Nanobody mutations against a Ligilactobacillus ruminis helix-turn-helix protein

A helical tyrosine stands out in the binding site of this helix-turn-helix domain-containing protein from Ligilactobacillus ruminis, offering a broad ring for a binder to rest against. It shares the site with phenylalanines, an isoleucine and acidic glutamates. Every structure described here, and every gain or loss of affinity, is a computed estimate rather than a measurement.

Target sequence: MLNLNELKAERIRRGYSVEGLAQKMGHRKDWIYRRESGQATLGAYEFIEICQAMGCTEEETFSLFARLSHNWDKKGEDNLIHQ

Starting nanobody: QVQLQESGGGLVMTGGSLRLSCAVSGRFSSFFTVAWFRQAPGKEREFVSGMQVVGGRTYSADSVKDRFTISRDKTKNTVYLQMNSLKPEDTAVYYCAAELLGPGYEIPRPSDLEYWGQGTQVTVSS

Predicted complex (target, then binder):
């Protein structure tokens, strides 16, 4: 399961609000919030779209995905909480 | 979200060549890793060759790296496996497989790949 906190952290580090990033992508204001909170499923295609909107290079996109997929298991508890 | 279709298999004599095609339909992305696997009767599925599409990085199993080349047609959603100097031990069902955001620099295990084709039979006769 993906560690969505890594996505949230990267968005914040790059200076985007949830509403601002959603609007930049042409989505409704809550689109990012719902995917960061787990209220909507974040698929691989949506992840790539978010990274492109944040100006990530291809290398940065793969690196961020690795942190989402690897860091979710870091304490074992993420395995039980994240889907 | 994607479907994979292999083609190009068949019967060929030892020393011959075949080119397999993997046509990808649906939501193709340059962030896919595409790989070929093969399975001989009574054996486990084994990695043959793979490509990270966006970087064009490829690798092949040691047993085939001097004879098989993976490539893609950038104008089509198609990945190829050129197989030269074929041997009877290359006889197998060949599968095309893919994973979005898959690692392009590790040999993937079959469990690492989400999408699979139906396979195409390659038979190399003596």
């Amino acid at each position: 399961m993906l560690n969505l906190n890594e996505l949230k952290a990267e968005r914040i580090r790059r200076g985007y609000s949830v509403e601002g990033l959603a609007q930049k992508m042409g989505h409704r204001k809550d689109w990012i919030y719902r995917r960061e909170s787990g209220q909507a499923t974040l698929g691989a295609y949506e992840f790539i779209e978010i990274c492109q909107a944040m100006g990530c290079t291809e290398e940065e996109t793969f690196s961020l995905f690795a942190r989402l997929s690897h860091n979710w298991d870091k304490k074992g508890e993420d395995n039980l909480i994240h889907q | 979200q994607v479907q994979l279709q292999e083609s190009g298999g068949g019967l060929v004599m030892t020393g011959g060549s075949l080119r397999l095609s993997c046509a990808v339909s649906g939501r193709f992305s340059s962030f896919f890793t595409v790989a070929w696997f093969r399975q001989a009767p009574g054996k486990e599925r084994e990695f043959v060759s793979g490509m990270q599409v966006v970087g064009g990085r490829t690798y092949s199993a040691d047993s085939v790296k001097d004879r098989f080349t993976i490539s893609r047609d950038k104008t089509k959603n198609t990945v190829y496996l050129q197989m030269n100097s074929l041997k009877p031990e290359d006889t197998a069902v060949y599968y095309c497989a893919a994973e979005l955001l898959g690692p392009g620099y590790e040999i993937p295990r079959p469990s690492d790949l989400e999408y699979w084709g139906q396979g195409t039979q390659v038979t190399v006769s003596s």

Numbering is sequential along each chain, not by an antibody scheme. In the starting model, the binder's Q1 and R27 lie against the tyrosine, target Y45, and R27 also forms a backbone hydrogen bond with it. F31 in CDR1 covers target I48, E58, T61 and F62. In CDR2, Q52 meets target F62 and V54 meets target E58. In CDR3, L100 rests on target A44, Y45 and I48, and L101 on target A44, F47, I48, F62 and F65. All mutations are in the binder. Each mutant is built from and compared with the reference, the best design so far, which is initially this nanobody.

With V54R and L101M, predicted affinity falls. Valine had touched target E58 and leucine had sat among the target's phenylalanines, but the mutant cannot be placed reliably. Arginine might in principle pair with the glutamate, while flexible methionine may fill the leucine's space less well. Their effects cannot be separated, and neither is kept.

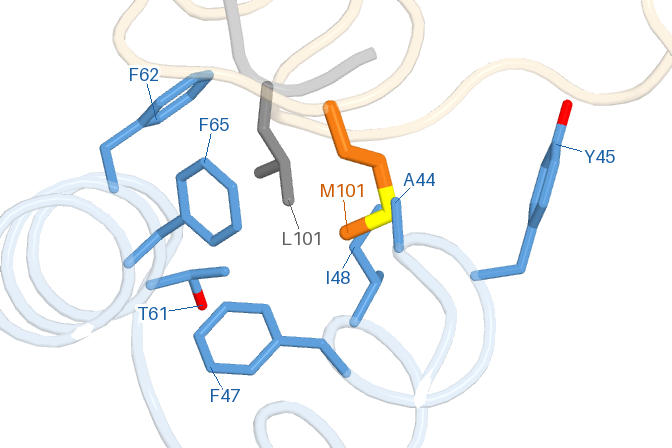
L101M is overlaid on the earlier pose near target F47, I48, F62 and F65, with the old side chain gray, the new one orange and target residues blue. Here and below, any dashes link polar atoms that lie close in one sampled model; the discussion ignores those that don't recur across predictions.

F28L with F32L also decreases predicted affinity. In the reference, F28 has no stable target contact and F32 only grazes target Y45, and the mutant has no dependable pose. The contacts explain little, though one or both rings may help shape CDR1.

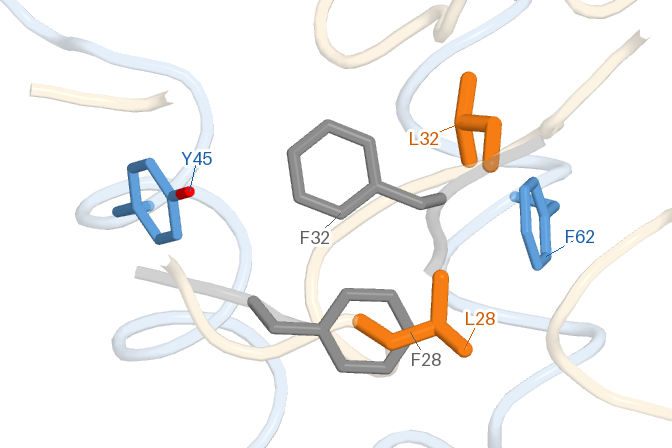
F28L and F32L are shown on the earlier pose with target Y45 and F62.

The pair F31L and L101V makes predicted affinity fall. Both original side chains lie against target I48 and F62, and both replacements are smaller, though still nonpolar. No trustworthy complex emerges, so it is only an inference that this patch needs size and shape as well as hydrophobicity.

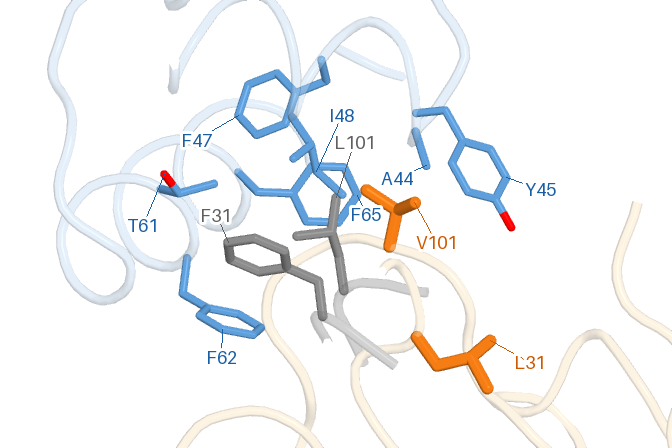
F31L and L101V appear on the earlier pose beside target F47, I48, T61, F62 and F65.

When F31N is combined with E106S, predicted affinity decreases. Binder E106 has no steady partner on the target, whereas F31 spreads from target I48 to F62. Trading that ring for a small polar amide is the likelier cause, although the new contacts are uncertain.

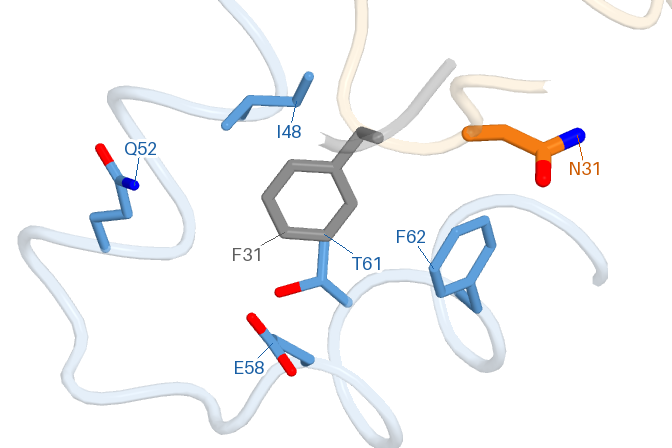
F31N is laid onto the earlier pose near target I48, E58, T61 and F62.

For R27I with F31H, predicted affinity falls. R27 had leaned on target Y45 and F31 on the patch around target I48, and neither replacement can be located with confidence. Histidine keeps a ring but is smaller and more polar than phenylalanine, while branched isoleucine may disturb the backbone hydrogen bond at position 27.

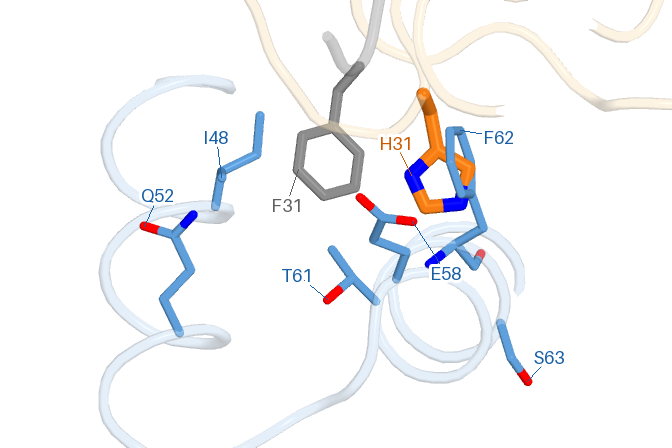
F31H is shown on the earlier pose among target I48, E58, T61 and F62.

S30G and F32N together decrease predicted affinity. The original residues only brush the target, S30 at E58 and F32 at Y45, and the mutant finds no convincing placement. A more flexible backbone or the loss of the ring could unsettle CDR1, but the pair does not show which matters.

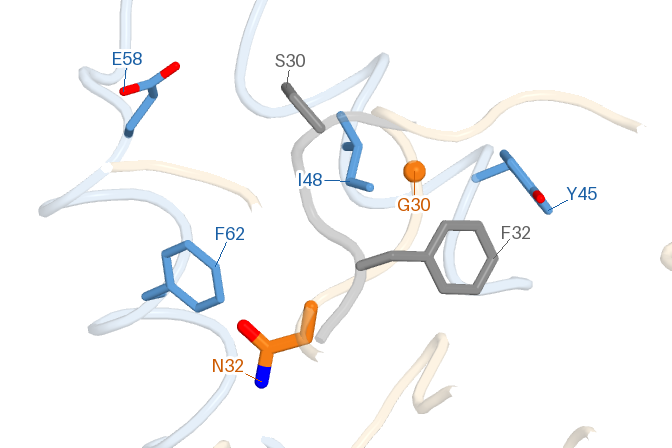
S30G and F32N are overlaid on the earlier pose with target Y45, I48, E58 and F62.

With E114D alone, predicted affinity falls. This CDR3 residue has no persistent target contact, and aspartate keeps its charge while shortening it by one carbon. Even so, the binding mode becomes uncertain, a result the contacts do not explain.

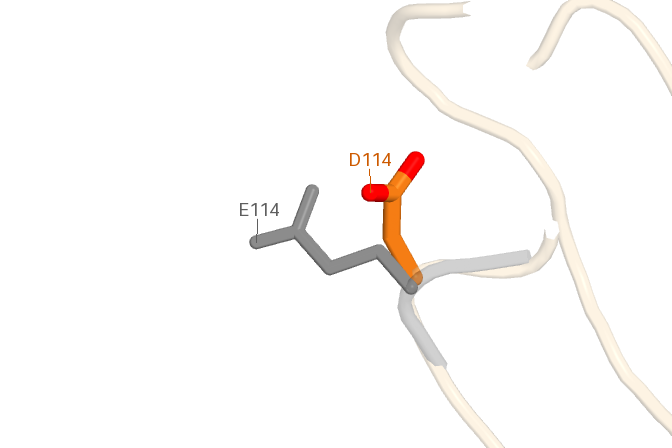
E114D is shown on the earlier pose, with no target residue near enough to draw.

Combining R27K with G102D decreases predicted affinity. In the reference, R27 lies on target Y45 and G102 skims target F62, while the mutant's contacts are unresolved. Lysine keeps the charge but lacks arginine's flat guanidinium group, and aspartate would bring a charge near an aromatic surface. Either could be costly.

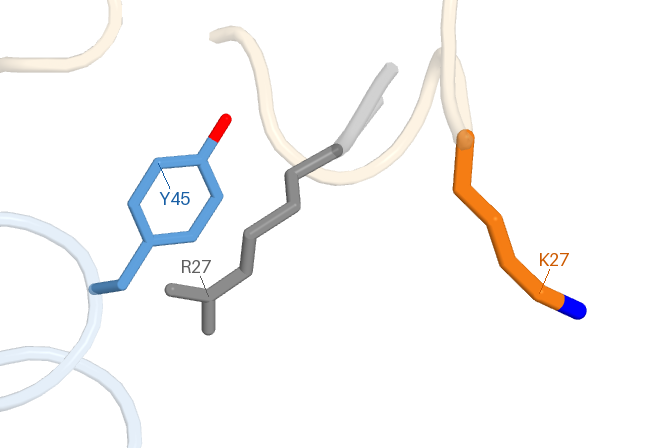
R27K is laid onto the earlier pose next to target Y45.

On its own, L101R makes predicted affinity fall. Leucine had nestled among target A44, F47, I48, F62 and F65, all nonpolar, and the arginine mutant yields no reliable complex. Here the loss belongs to one position, probably because this patch offers nothing to compensate for burying a charge.

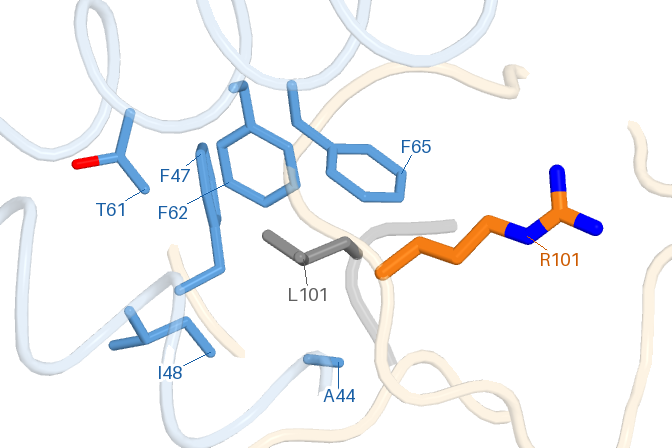
L101R appears on the earlier pose among target A44, F47, I48, F62 and F65.

With S29I and L100E, predicted affinity decreases. S29 had only marginal contact with target I48, while L100 had covered target A44, Y45 and I48. The new arrangement is uncertain, but a carboxylate seems a poor match for that largely nonpolar surface. The added bulk at position 29 may also contribute.

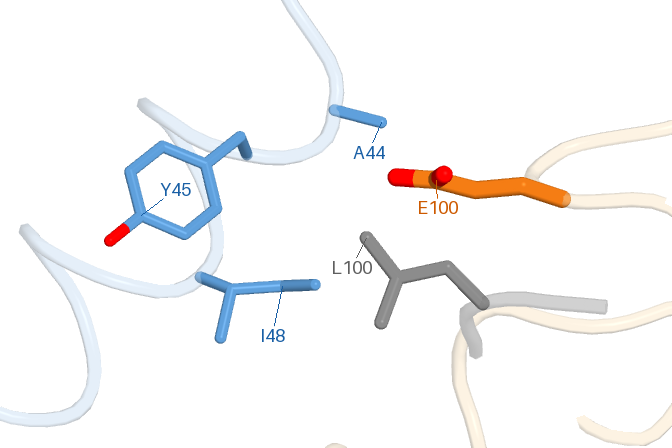
L100E is shown with target A44, Y45 and I48.

R27S paired with G102S brings a fall in predicted affinity, so the starting nanobody remains the reference. One serine removes the long side chain beside target Y45, and the other adds a side chain where glycine had just reached target F62. No clear pose results. Both replacements of G102 come with a change at R27, so the two positions cannot be judged apart.

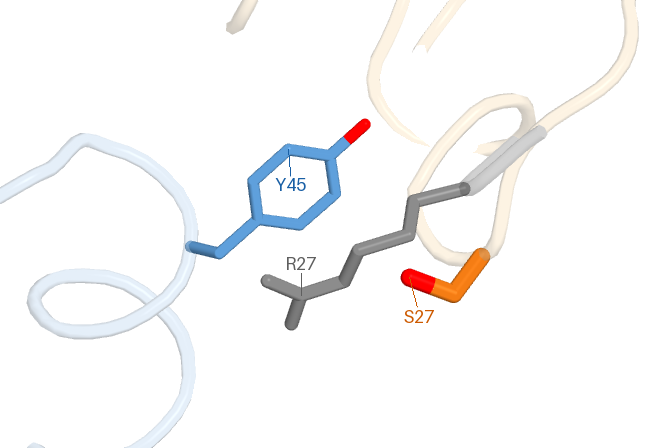
R27S is overlaid on the earlier pose beside target Y45.

With V54P, predicted affinity rises, and this mutant becomes the reference. Valine had touched target E58, whereas proline lies against target F62 in a shifted pose. Binder R27 gives up its packing and backbone hydrogen bond with target Y45, and binder F28 now settles on target Y45, I48 and E49. Proline restricts the backbone, so it may favor a CDR2 shape that brings the CDR1 ring onto the target. Much of the benefit could thus arise away from the mutation itself.

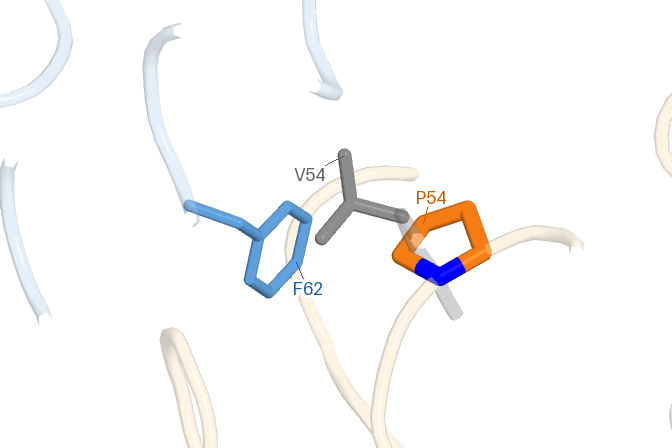
V54P is shown beside target F62, with the old binder laid onto the new pose.

Adding F28Y and E106V increases predicted affinity, and both are carried forward. Y28 keeps the ring's contacts with target Y45, I48 and E49 and adds a hydrogen bond to E49. E106 had been grazing target N79, and V106 has no steady contact. The pose moves again, taking binder P54 off target F62. Tyrosine plausibly suits a spot where nonpolar surface meets a carboxylate, although its effect is not isolated from that of E106V.

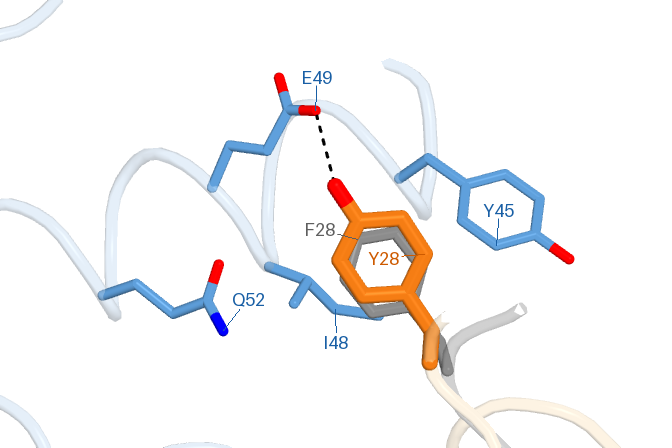
F28Y is shown with target Y45, I48, E49 and Q52.

V34F decreases predicted affinity and is dropped. Neither side chain makes a lasting target contact, yet the pose shifts. Binder L101 gains target A44 and V106 gains target I81, while Y28 stops packing against target E49 and binder Q52 leaves target F62. The larger residue may push the loops out of position from within the nanobody.

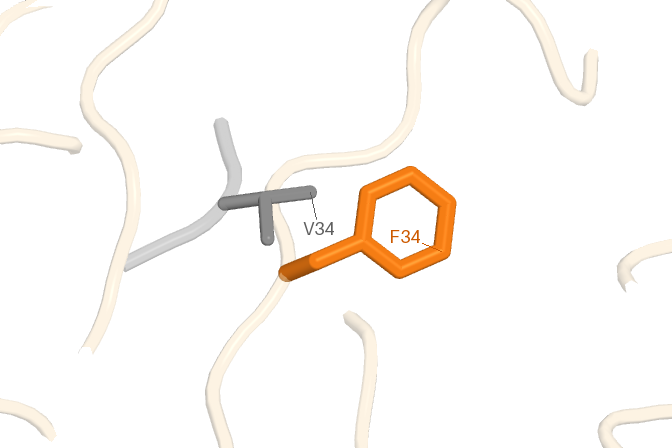
V34F is shown with no target residue close enough to draw.

With S30G and P108L, predicted affinity rises, and both join the reference. S30 had by now formed a hydrogen bond to target E58, whereas glycine only brushes target E58 and F62. Position 108 has no stable target contact before or after. As the pose adjusts, binder F31 gains target Q52 and binder V53 gains target E58, which may outweigh the lost bond. S30G was also in an unfavorable pair with F32N, so its effect may depend on context, or the partner mutations may decide both results.

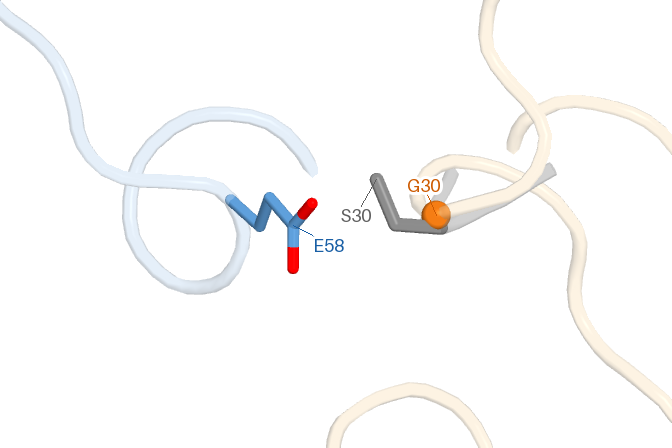
S30G is shown next to target E58.

Q52D with V53L makes predicted affinity fall sharply, and neither is kept. Binder D52 still touches target F62, as glutamine did, but L53 loses valine's hold on target E58, E59 and F62. In the shifted pose, binder F31 leaves target Q52, and new contacts of binder P54, L101 and I107 with target F62, A44 and N79, respectively, do not compensate. Leucine may fit poorly where compact valine sat, and aspartate may be repelled by the target's nearby glutamates.

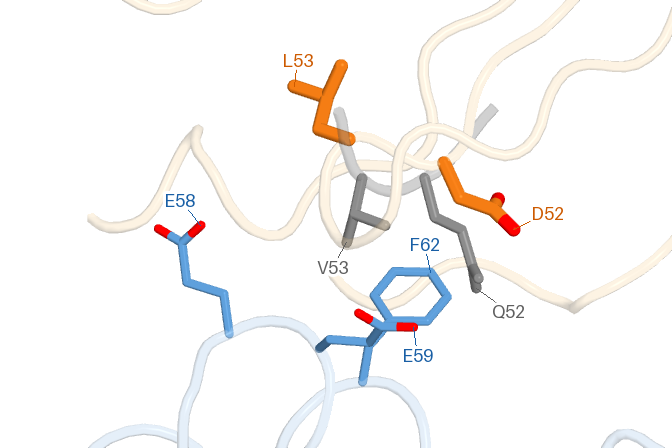
Q52D and V53L are shown with target E58, E59 and F62.

For T33F, predicted affinity decreases steeply, and the reference stands. Threonine had made only glancing contact with target F62, and the mutant has no credible placement. A ring beside the target's phenylalanine might look attractive, but there is probably too little room for it.

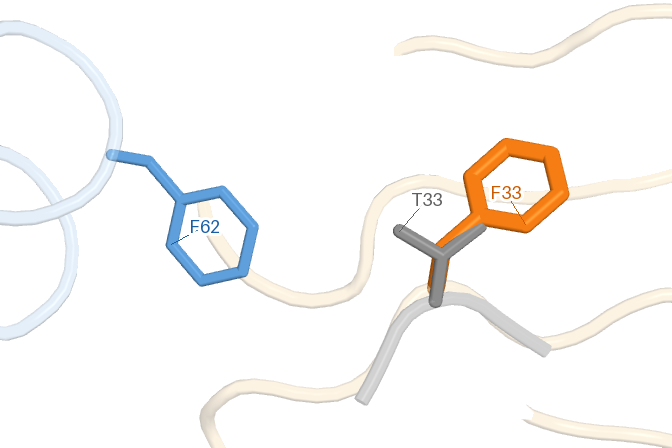
T33F is shown near target F62.

The best design overall carries F28Y, S30G, V54P, E106V and P108L. Its predicted affinity is far above that of the starting nanobody, and its interface is modelled with moderate confidence.

Final sequence: QVQLQESGGGLVMTGGSLRLSCAVSGRYSGFFTVAWFRQAPGKEREFVSGMQVPGGRTYSADSVKDRFTISRDKTKNTVYLQMNSLKPEDTAVYYCAAELLGPGYVILRPSDLEYWGQGTQVTVSS

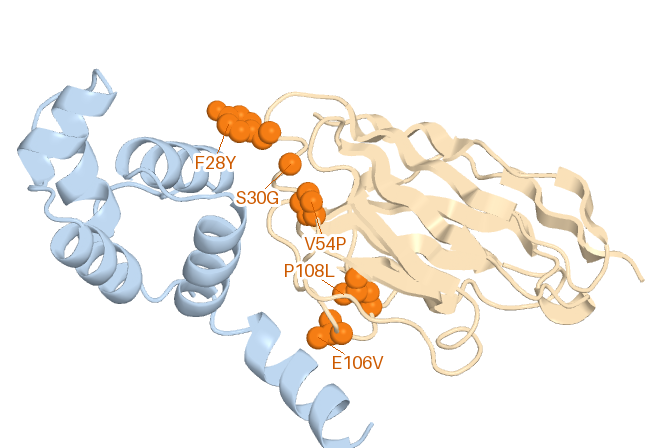
The whole final complex is shown with the target pale blue, the binder pale orange and the side chains that differ from the start as orange spheres.

The predictions favor a binder that covers the target's nonpolar helical surface with aromatic and aliphatic side chains. In CDR3, that means leucine at 100 against target Y45 and I48, and leucine at 101 against target F47, I48, F62 and F65, with P103 resting on target W72. In CDR1, it means phenylalanine at 31 across target I48, Q52, E58 and T61, and a ring at 28 on target Y45 and I48, where tyrosine can also hydrogen-bond to target E49. Binder R27 forms a salt bridge with that same glutamate in the final model, and Q1 stays on target Y45. In CDR2, the favored residues are neutral glutamine at 52 on target F62, compact valine at 53 on target E58, E59 and F62, and proline at 54, which seems to act through loop shape.

The predictions argue against arginine at binder position 101, bulky rings at 33 and 34, and even the conservative E114D. Less directly, since the evidence comes from paired mutations, they disfavor acidic residues at 52, 100 and 102, smaller or more polar replacements for F31 and F32, and leucine at 53.